Side-chain swaps in a nanobody against an HPt domain

The target is an HPt domain-containing protein from a Bacteroidota bacterium: MGVINKVQFTETFQYFDNEIVVEIIDIFLNEYPKRIEDLTKSINDVDYDNLKFNSHSIKGVIANFVAPDVEHQAKELEMMGSEKNMDGVNELFESFKISSAALVEELRELKEQYI

The starting nanobody, numbered sequentially along its chain: QVQLQESGGGLVQAGGSLRLSCAASGSISSYELLGWYRQAPGKEREFVAGILRFGLAFYADSVKGRFTISRDNAKNTVYLQMNSLKPEDTAVYYCAVESRSGKKKNYRNPESYLYWGQGTQVTVSS

Here is the predicted structure of the unmutated complex.
């Protein structure tokens, strides 16, 4: 069982040419390492504003791919930034990195259906 | 049906900023792709920026890093923040909403969009 809701993914992208779906996926795949790097820096620097901002941003992108559990973890990170509370953030972020990496791998696999 | 009205254009000096707004008369929350195009005198309408329903944005190379598209589905509004403006950005700017009908879409092709605004003029002086 993967992290993407495949039925809703198909409904979201059914109106796009296959090459556009591939491009949309590739944009996220190419940006993902930088997004993780920015979240890591926000946490290491105890930067609540950037934790909130970077978590909100990746949450929106993840929502486009319909991965509700991964999206929820991003929302929890955003709330930690909003509430200026780093208690438990390292455990949450390690879990988020695992689930978002699973999302990345599922997107690589789904992309093959559009090539 | 969706009617679109752009605002926020005007005259600005090179290096300046403008924020364009596009108000929709109906709900945009069910439309996946929204975009901005521009047309300079004597040129074809060209893609500027697009955004998916939940915020994944993409841009023409000529504006990447300077322009930011956003959408507020609750307010039925699409925005284009334009920074570091150049004289070559001078154009009429149009917002557009993709068709939801069964044809596949290319976000860089104007024929993929069903609803268009009337445009707002942006003029960048040197």
């Amino acid at each position: 069982m993967g992290v993407i809701n495949k039925v809703q993914f198909t409904e979201t992208f059914q109106y796009f040419d296959n090459e556009i779906v591939v491009e949309i996926i590739d944009i996220f795949l190419n940006e993902y390492p930088k997004r993780i790097e920015d979240l890591t820096k926000s946490i290491n620097d105890v930067d609540y504003d950037n934790l909130k901002f970077n978590s909100h941003s990746i949450k929106g992108v993840i929502a486009n791919f319909v991965a509700p559990d991964v999206e929820h973890q991003a929302k929890e990170l955003e709330m930690m930034g909003s509430e200026k509370n780093m208690d438990g953030v390292n455990e949450l972020f390690e879990s988020f990195k695992i689930s978002s990496a699973a999302l990345v791998e599922e997107l690589r696999e789904l992309k093959e259906q559009y090539i | 049906q969706v009617q679109l009205q752009e605002s926020g254009g005007g005259l600005v000096q090179a290096g300046g900023s403008l924020r364009l707004s596009c108000a929709a008369s109906g709900s945009i929350s069910s439309y996946e792709l929204l975009g901005w195009y521009r047309q300079a005198p004597g040129k074809e309408r060209e893609f500027v920026a697009g955004i998916l329903r939940f915020g994944l944005a993409f841009y023409a190379d000529s504006v990447k890093g300077r322009f930011t598209i956003s959408r507020d589905n609750a307010k039925n509004t699409v925005y284009l923040q334009m920074n570091s403006l150049k004289p070559e950005d001078t154009a009429v700017y149009y917002c557009a909403v993709e068709s939801r009908s069964g044809k596949k879409k290319n976000y860089r092709n104007p024929e993929s969009y069903l609803y268009w605004g009337q445009g707002t003029q942006v003029t960048v002086s040197s």

All structures here are computed rather than measured, and each change in binding reflects how a prediction model rates that variant's interface.

1. We pair F58H in CDR2 with R108P in CDR3, and the mutant scores below the starting design. Before the swaps, F58 rests against target I27 and R108 forms a salt bridge with target E23. Histidine is more polar than phenylalanine, and proline loses the charge while constraining the backbone. Either could matter, but the model cannot place this mutant reliably, so we keep the starting design.

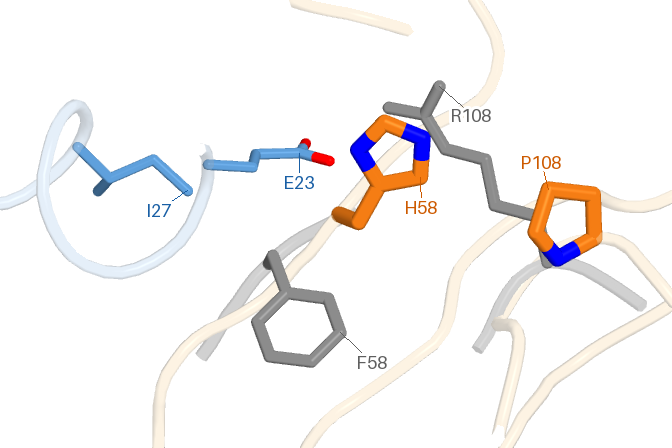
F58H and R108P near target E23 and I27, with old side chains in gray, new ones in orange and target residues in blue. Each close-up shows one of several predicted models, with close polar atoms joined by dashes; a bond that most other predictions lack is treated as absent in the text.

2. S99N, in CDR3, is computed to be favorable. Neither serine nor asparagine touches the target consistently, so the contacts don't explain the gain, though an effect on loop shape is possible. The mutant becomes the running best.

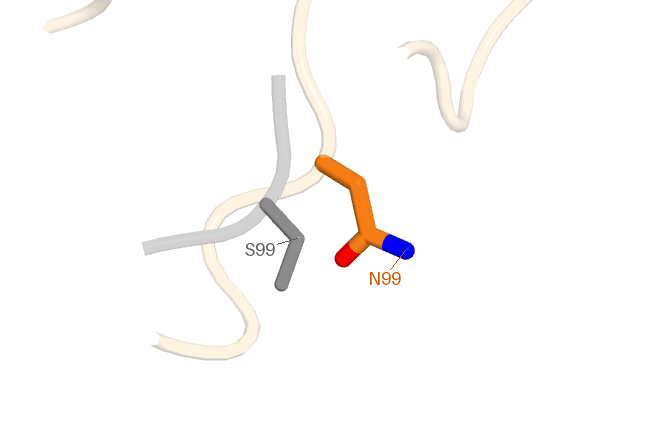
S99N, with no target residue close enough to be drawn.

3. Together, the CDR3 swaps G102A and R108Y are predicted to boost binding. Position 102 only grazes target Y15, before and after. At 108, the salt bridge to target E23 becomes a hydrogen bond, and the tyrosine also leans on target I20. A ring with a hydroxyl plausibly suits this mixed polar and greasy patch, though we cannot divide the credit between the swaps. Both carry forward.

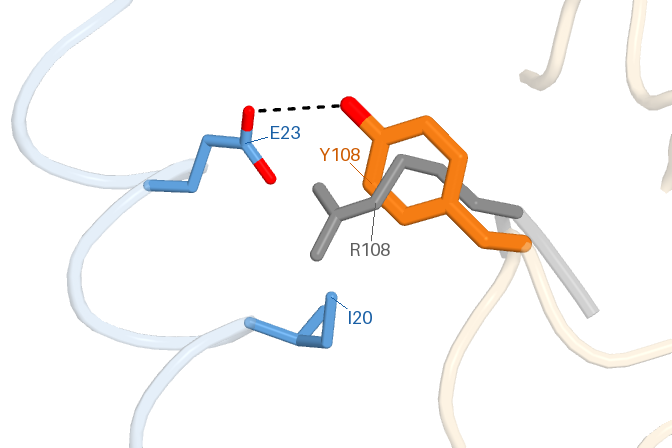
R108Y beside target I20 and E23.

4. With K105Y in CDR3, the mutant scores far below the running best. Like the lysine, the tyrosine makes backbone hydrogen bonds with target Y15 and D17 and lies against Y15 and F16. The losses show up elsewhere, as binder E32, L33 and L52 let go of target T12, F16 and F13, respectively. Perhaps a rigid ring shifts the fit, or the positive charge matters near D17. K105 stays.

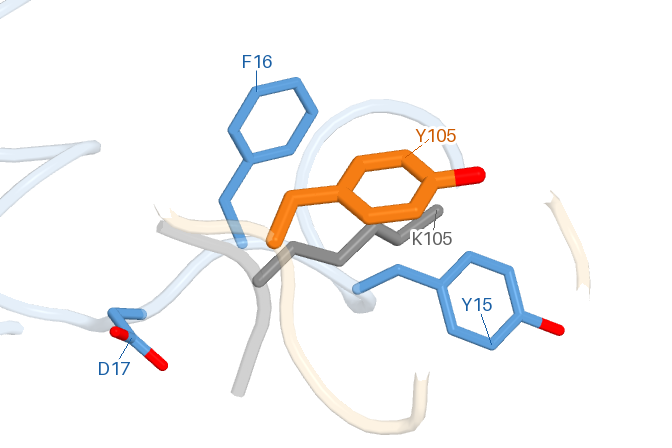
K105Y at target Y15, F16 and D17.

5. Combining L52I and F58Y in CDR2 is computed to be strongly unfavorable. In the running best, L52 nestles among target F13, I24 and N64, and F58 meets I27. Isoleucine moves the branch closer to the backbone, while tyrosine brings a hydroxyl to a nonpolar contact. With no trustworthy complex to inspect, we cannot say which is responsible, and we drop both.

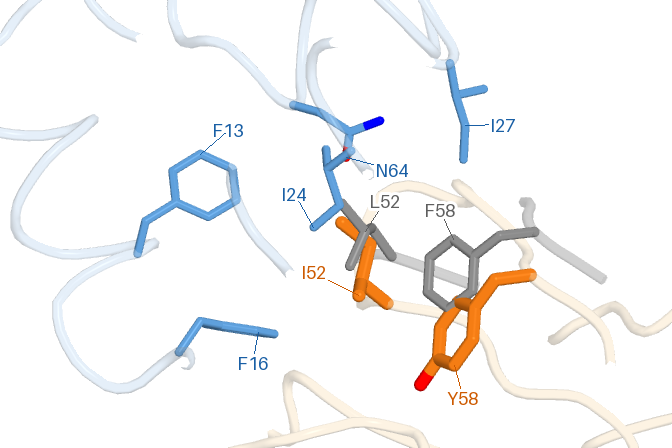
L52I and F58Y among target F13, F16, I24, I27 and N64.

6. R53N and F54Y in CDR2, along with A102G in CDR3, are predicted to diminish binding sharply. Position 53 loses a faint contact with target N64, and 102 still just brushes target Y15. Tyrosine at 54 covers target G60, A63 and N64 as phenylalanine does, but the backbone hydrogen bond to N64 disappears. The added hydroxyl may displace the loop, although the swaps are not tested separately. None is kept.

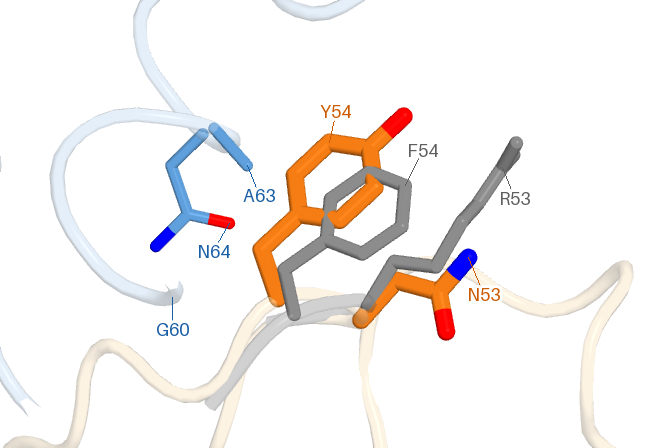
F54Y and R53N near target G60, A63 and N64.

7. The mutant with L56N in CDR2 and R100Y in CDR3 scores below the running best. L56 sits against target I24, V61, N64 and F65, which asparagine hardly reaches, and binder F54 loses its backbone hydrogen bond to N64. Position 100 gives up only a glancing contact with target Y15. A polar amide on a mostly hydrophobic patch is the likelier cause, but that is an inference. We retain L56 and R100.

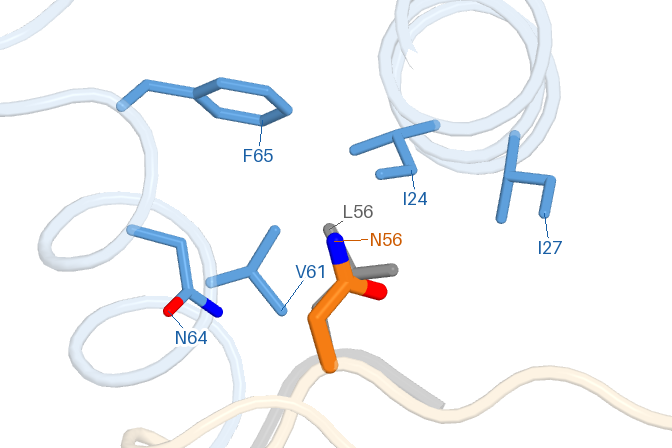
L56N facing target I24, I27, V61, N64 and F65.

8. E32Q in CDR1 plus N106R in CDR3 is computed to be favorable. Glutamine keeps the glutamate's contacts with target T12 and F16 while removing a negative charge. N106 lies against target I20, and arginine keeps that contact while adding salt bridges to target D17 and E19. Both swaps make the binder more positive, which may suit this acidic stretch. This is our new running best.

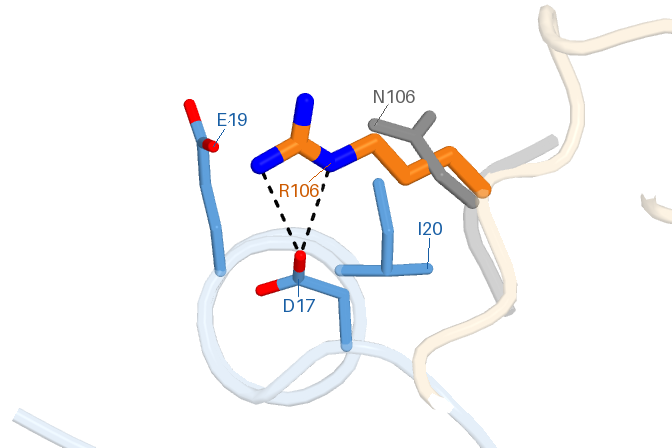
N106R beside target D17, E19 and I20.

9. K105Y returns, now with R106N, and the predicted result is strongly unfavorable. Y105 preserves the backbone hydrogen bonds to target Y15 and D17 and adds contact with F16, but neighboring binder K104 loses its backbone bond to Y15. N106 trades the salt bridges for a hydrogen bond to target E19. The drop echoes K105Y alone, though either swap could contribute. The running best stands.

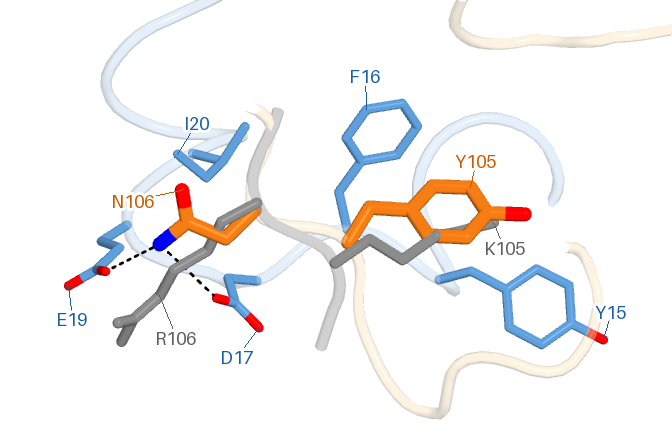
K105Y and R106N along target Y15, F16, D17, E19 and I20.

10. On its own, R106N is predicted to diminish binding. Asparagine still touches target I20, but the salt bridges to D17 and E19 are gone, suggesting that arginine helps in this setting. The drop is smaller than in the previous mutant, which points to an added cost from K105Y there. We keep R106.

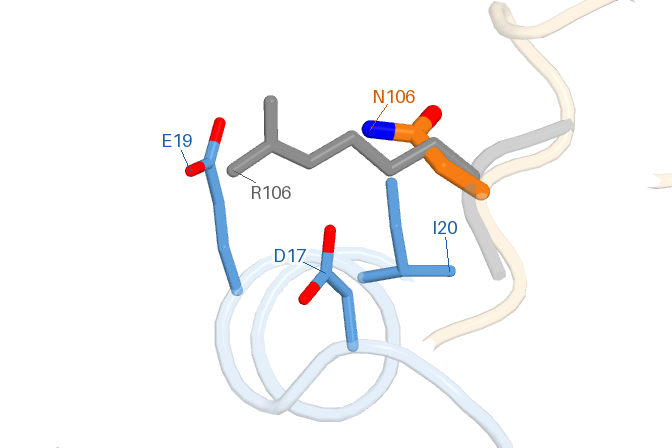
R106N near target D17, E19 and I20.

11. L33I, in CDR1, scores far below the running best. The leucine presses against target F16, and with isoleucine the model finds no dependable binding arrangement. The two are equal in size and similarly hydrophobic, so shape is the likely issue, either against F16 or within the nanobody itself. L33 remains.

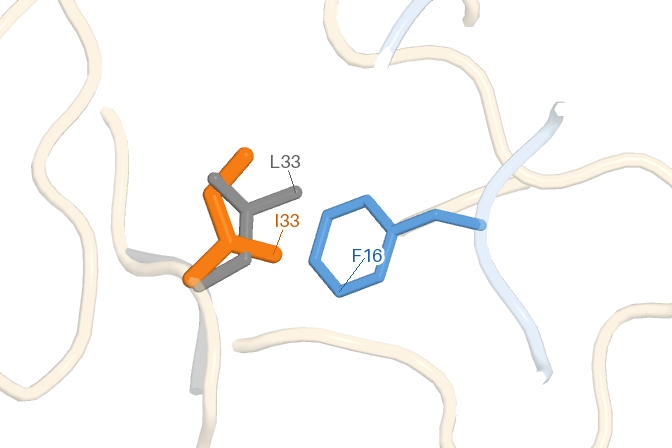
L33I near target F16, with the mutant laid onto the earlier design's pose.

12. F58L in CDR2, with R106N and Y107F in CDR3, is predicted to boost binding. Leucine at 58 keeps target I27 and exchanges I24 for E23. N106 gives up the salt bridges but hydrogen-bonds to target D17 and stays against I20. F107 also holds I20, while losing the tyrosine's hydrogen bond to E23. Nearby, binder L56 gains contact with target I24 and F65, and binder G55 makes a backbone hydrogen bond to target N64. Since R106N alone is unfavorable, the gain probably comes from the other swaps or the combination, perhaps through better seating of CDR2. All three enter the running best.

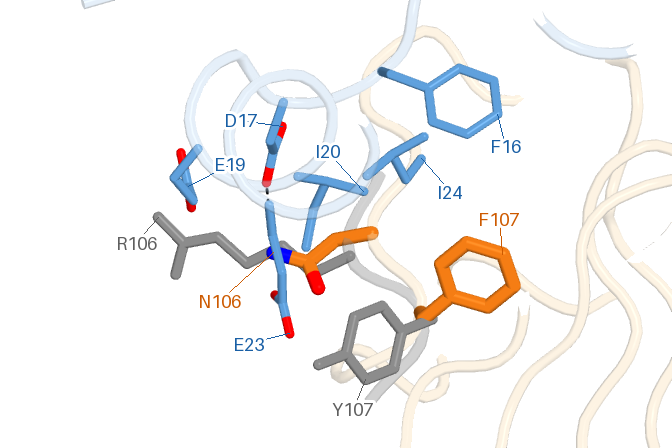
R106N and Y107F among target F16, D17, E19, I20, E23 and I24.

13. For F54W in CDR2 with K105H in CDR3, the computed outcome is strongly unfavorable. Tryptophan touches target N64 but loses G60 and A63, and the backbone hydrogen bonds from binder 54 and 55 to N64 vanish, as if the larger ring doesn't fit. Histidine keeps the lysine's contacts with target Y15, F16 and D17, but so does tyrosine in the mutants that score poorly. Both swaps are suspects, and neither is kept.

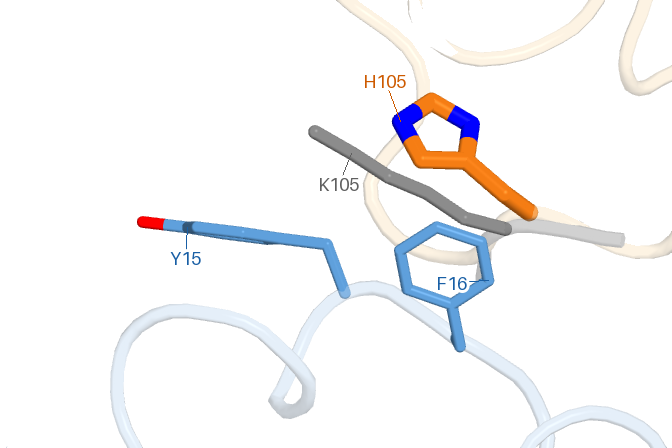
K105H beside target Y15 and F16.

14. K103Y and K105F, both in CDR3, are predicted to diminish binding greatly. K103 lies along target Y15 and hydrogen-bonds to it, whereas tyrosine only skims it. F105 preserves the backbone bonds to target Y15 and D17 and the contact with F16, but no longer rests against Y15. Replacing flexible, positive side chains with rings may unsettle this loop contact. Both lysines stay.

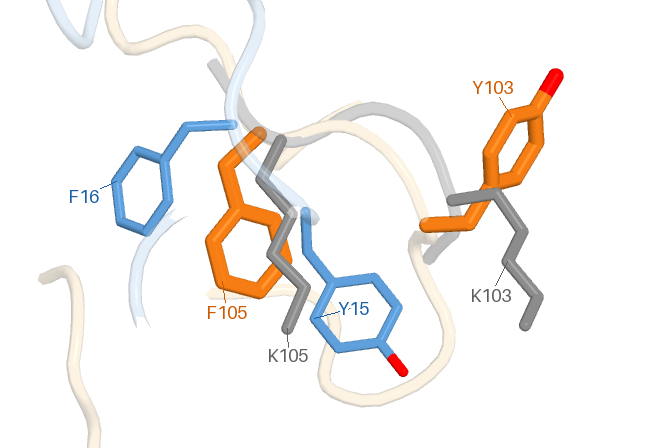
K105F and K103Y near target Y15 and F16.

15. N99D with Y108R, both in CDR3, scores about level with the running best. Position 99 still makes no lasting contact with the target. Arginine at 108 restores the salt bridge to target E23 and gives up the contact with I20. These may be comparable ways of engaging E23, or the two swaps may offset each other. The running best is unchanged.

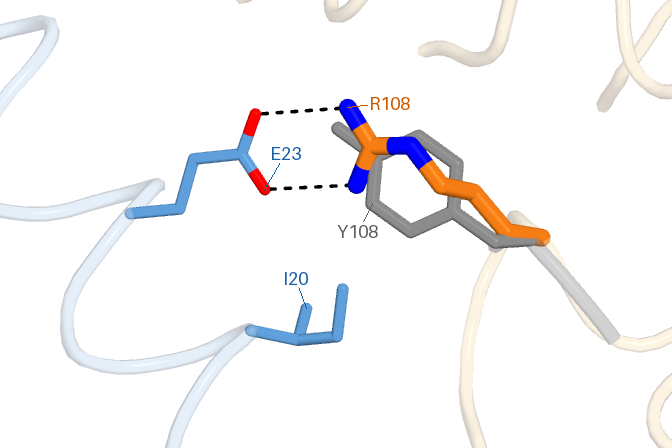
Y108R beside target I20 and E23.

The best design overall is mutant 12, which scores far above the start and has a confidently predicted interface. It carries E32Q, F58L, S99N, G102A, Y107F and R108Y, with position 106 back at asparagine.

Its sequence is: QVQLQESGGGLVQAGGSLRLSCAASGSISSYQLLGWYRQAPGKEREFVAGILRFGLALYADSVKGRFTISRDNAKNTVYLQMNSLKPEDTAVYYCAVENRSAKKKNFYNPESYLYWGQGTQVTVSS

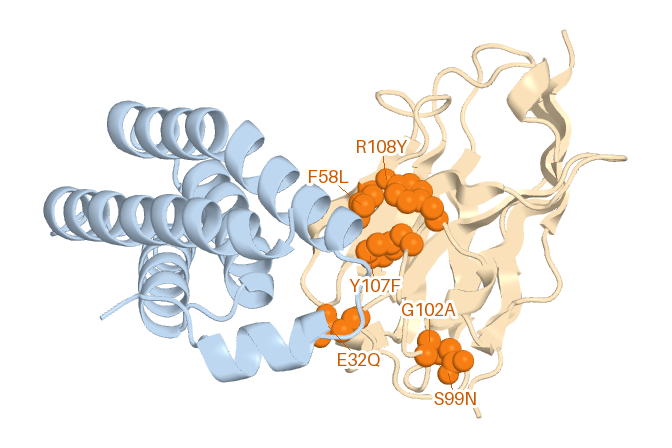
The final complex, with the target in pale blue, the binder in pale orange and side chains that differ from the start as orange spheres.

So what does this target want? On its helices, the predictions favor well-fitted hydrophobic side chains from CDR2. Binder L52, L56 and L58 together cover target I24, I27, V61 and F65, while binder F54 lies over target G60, A63 and N64, and the backbone at 54 and 55 hydrogen-bonds to N64.

At the target's Y15 to D17 loop, they favor binder Q32 and L33 against F16, with lysines at 103 and 105 and backbone pairing from 105. Around target I20 and E23, they favor a ring at binder 107 and a partner for E23 at 108, either tyrosine or arginine. At 106, arginine is preferred in a direct comparison, although the best design uses asparagine to meet target D17. N99 is favored over serine for reasons the contacts don't reveal.

The clearest swaps to avoid, by these predictions, are isoleucine at binder 33 and a ring at 105. Larger rings at 54, isoleucine at 52, tyrosine at 103, proline at 108 and more polar side chains at 56 or 58 also look unfavorable, but each is tested only alongside other swaps.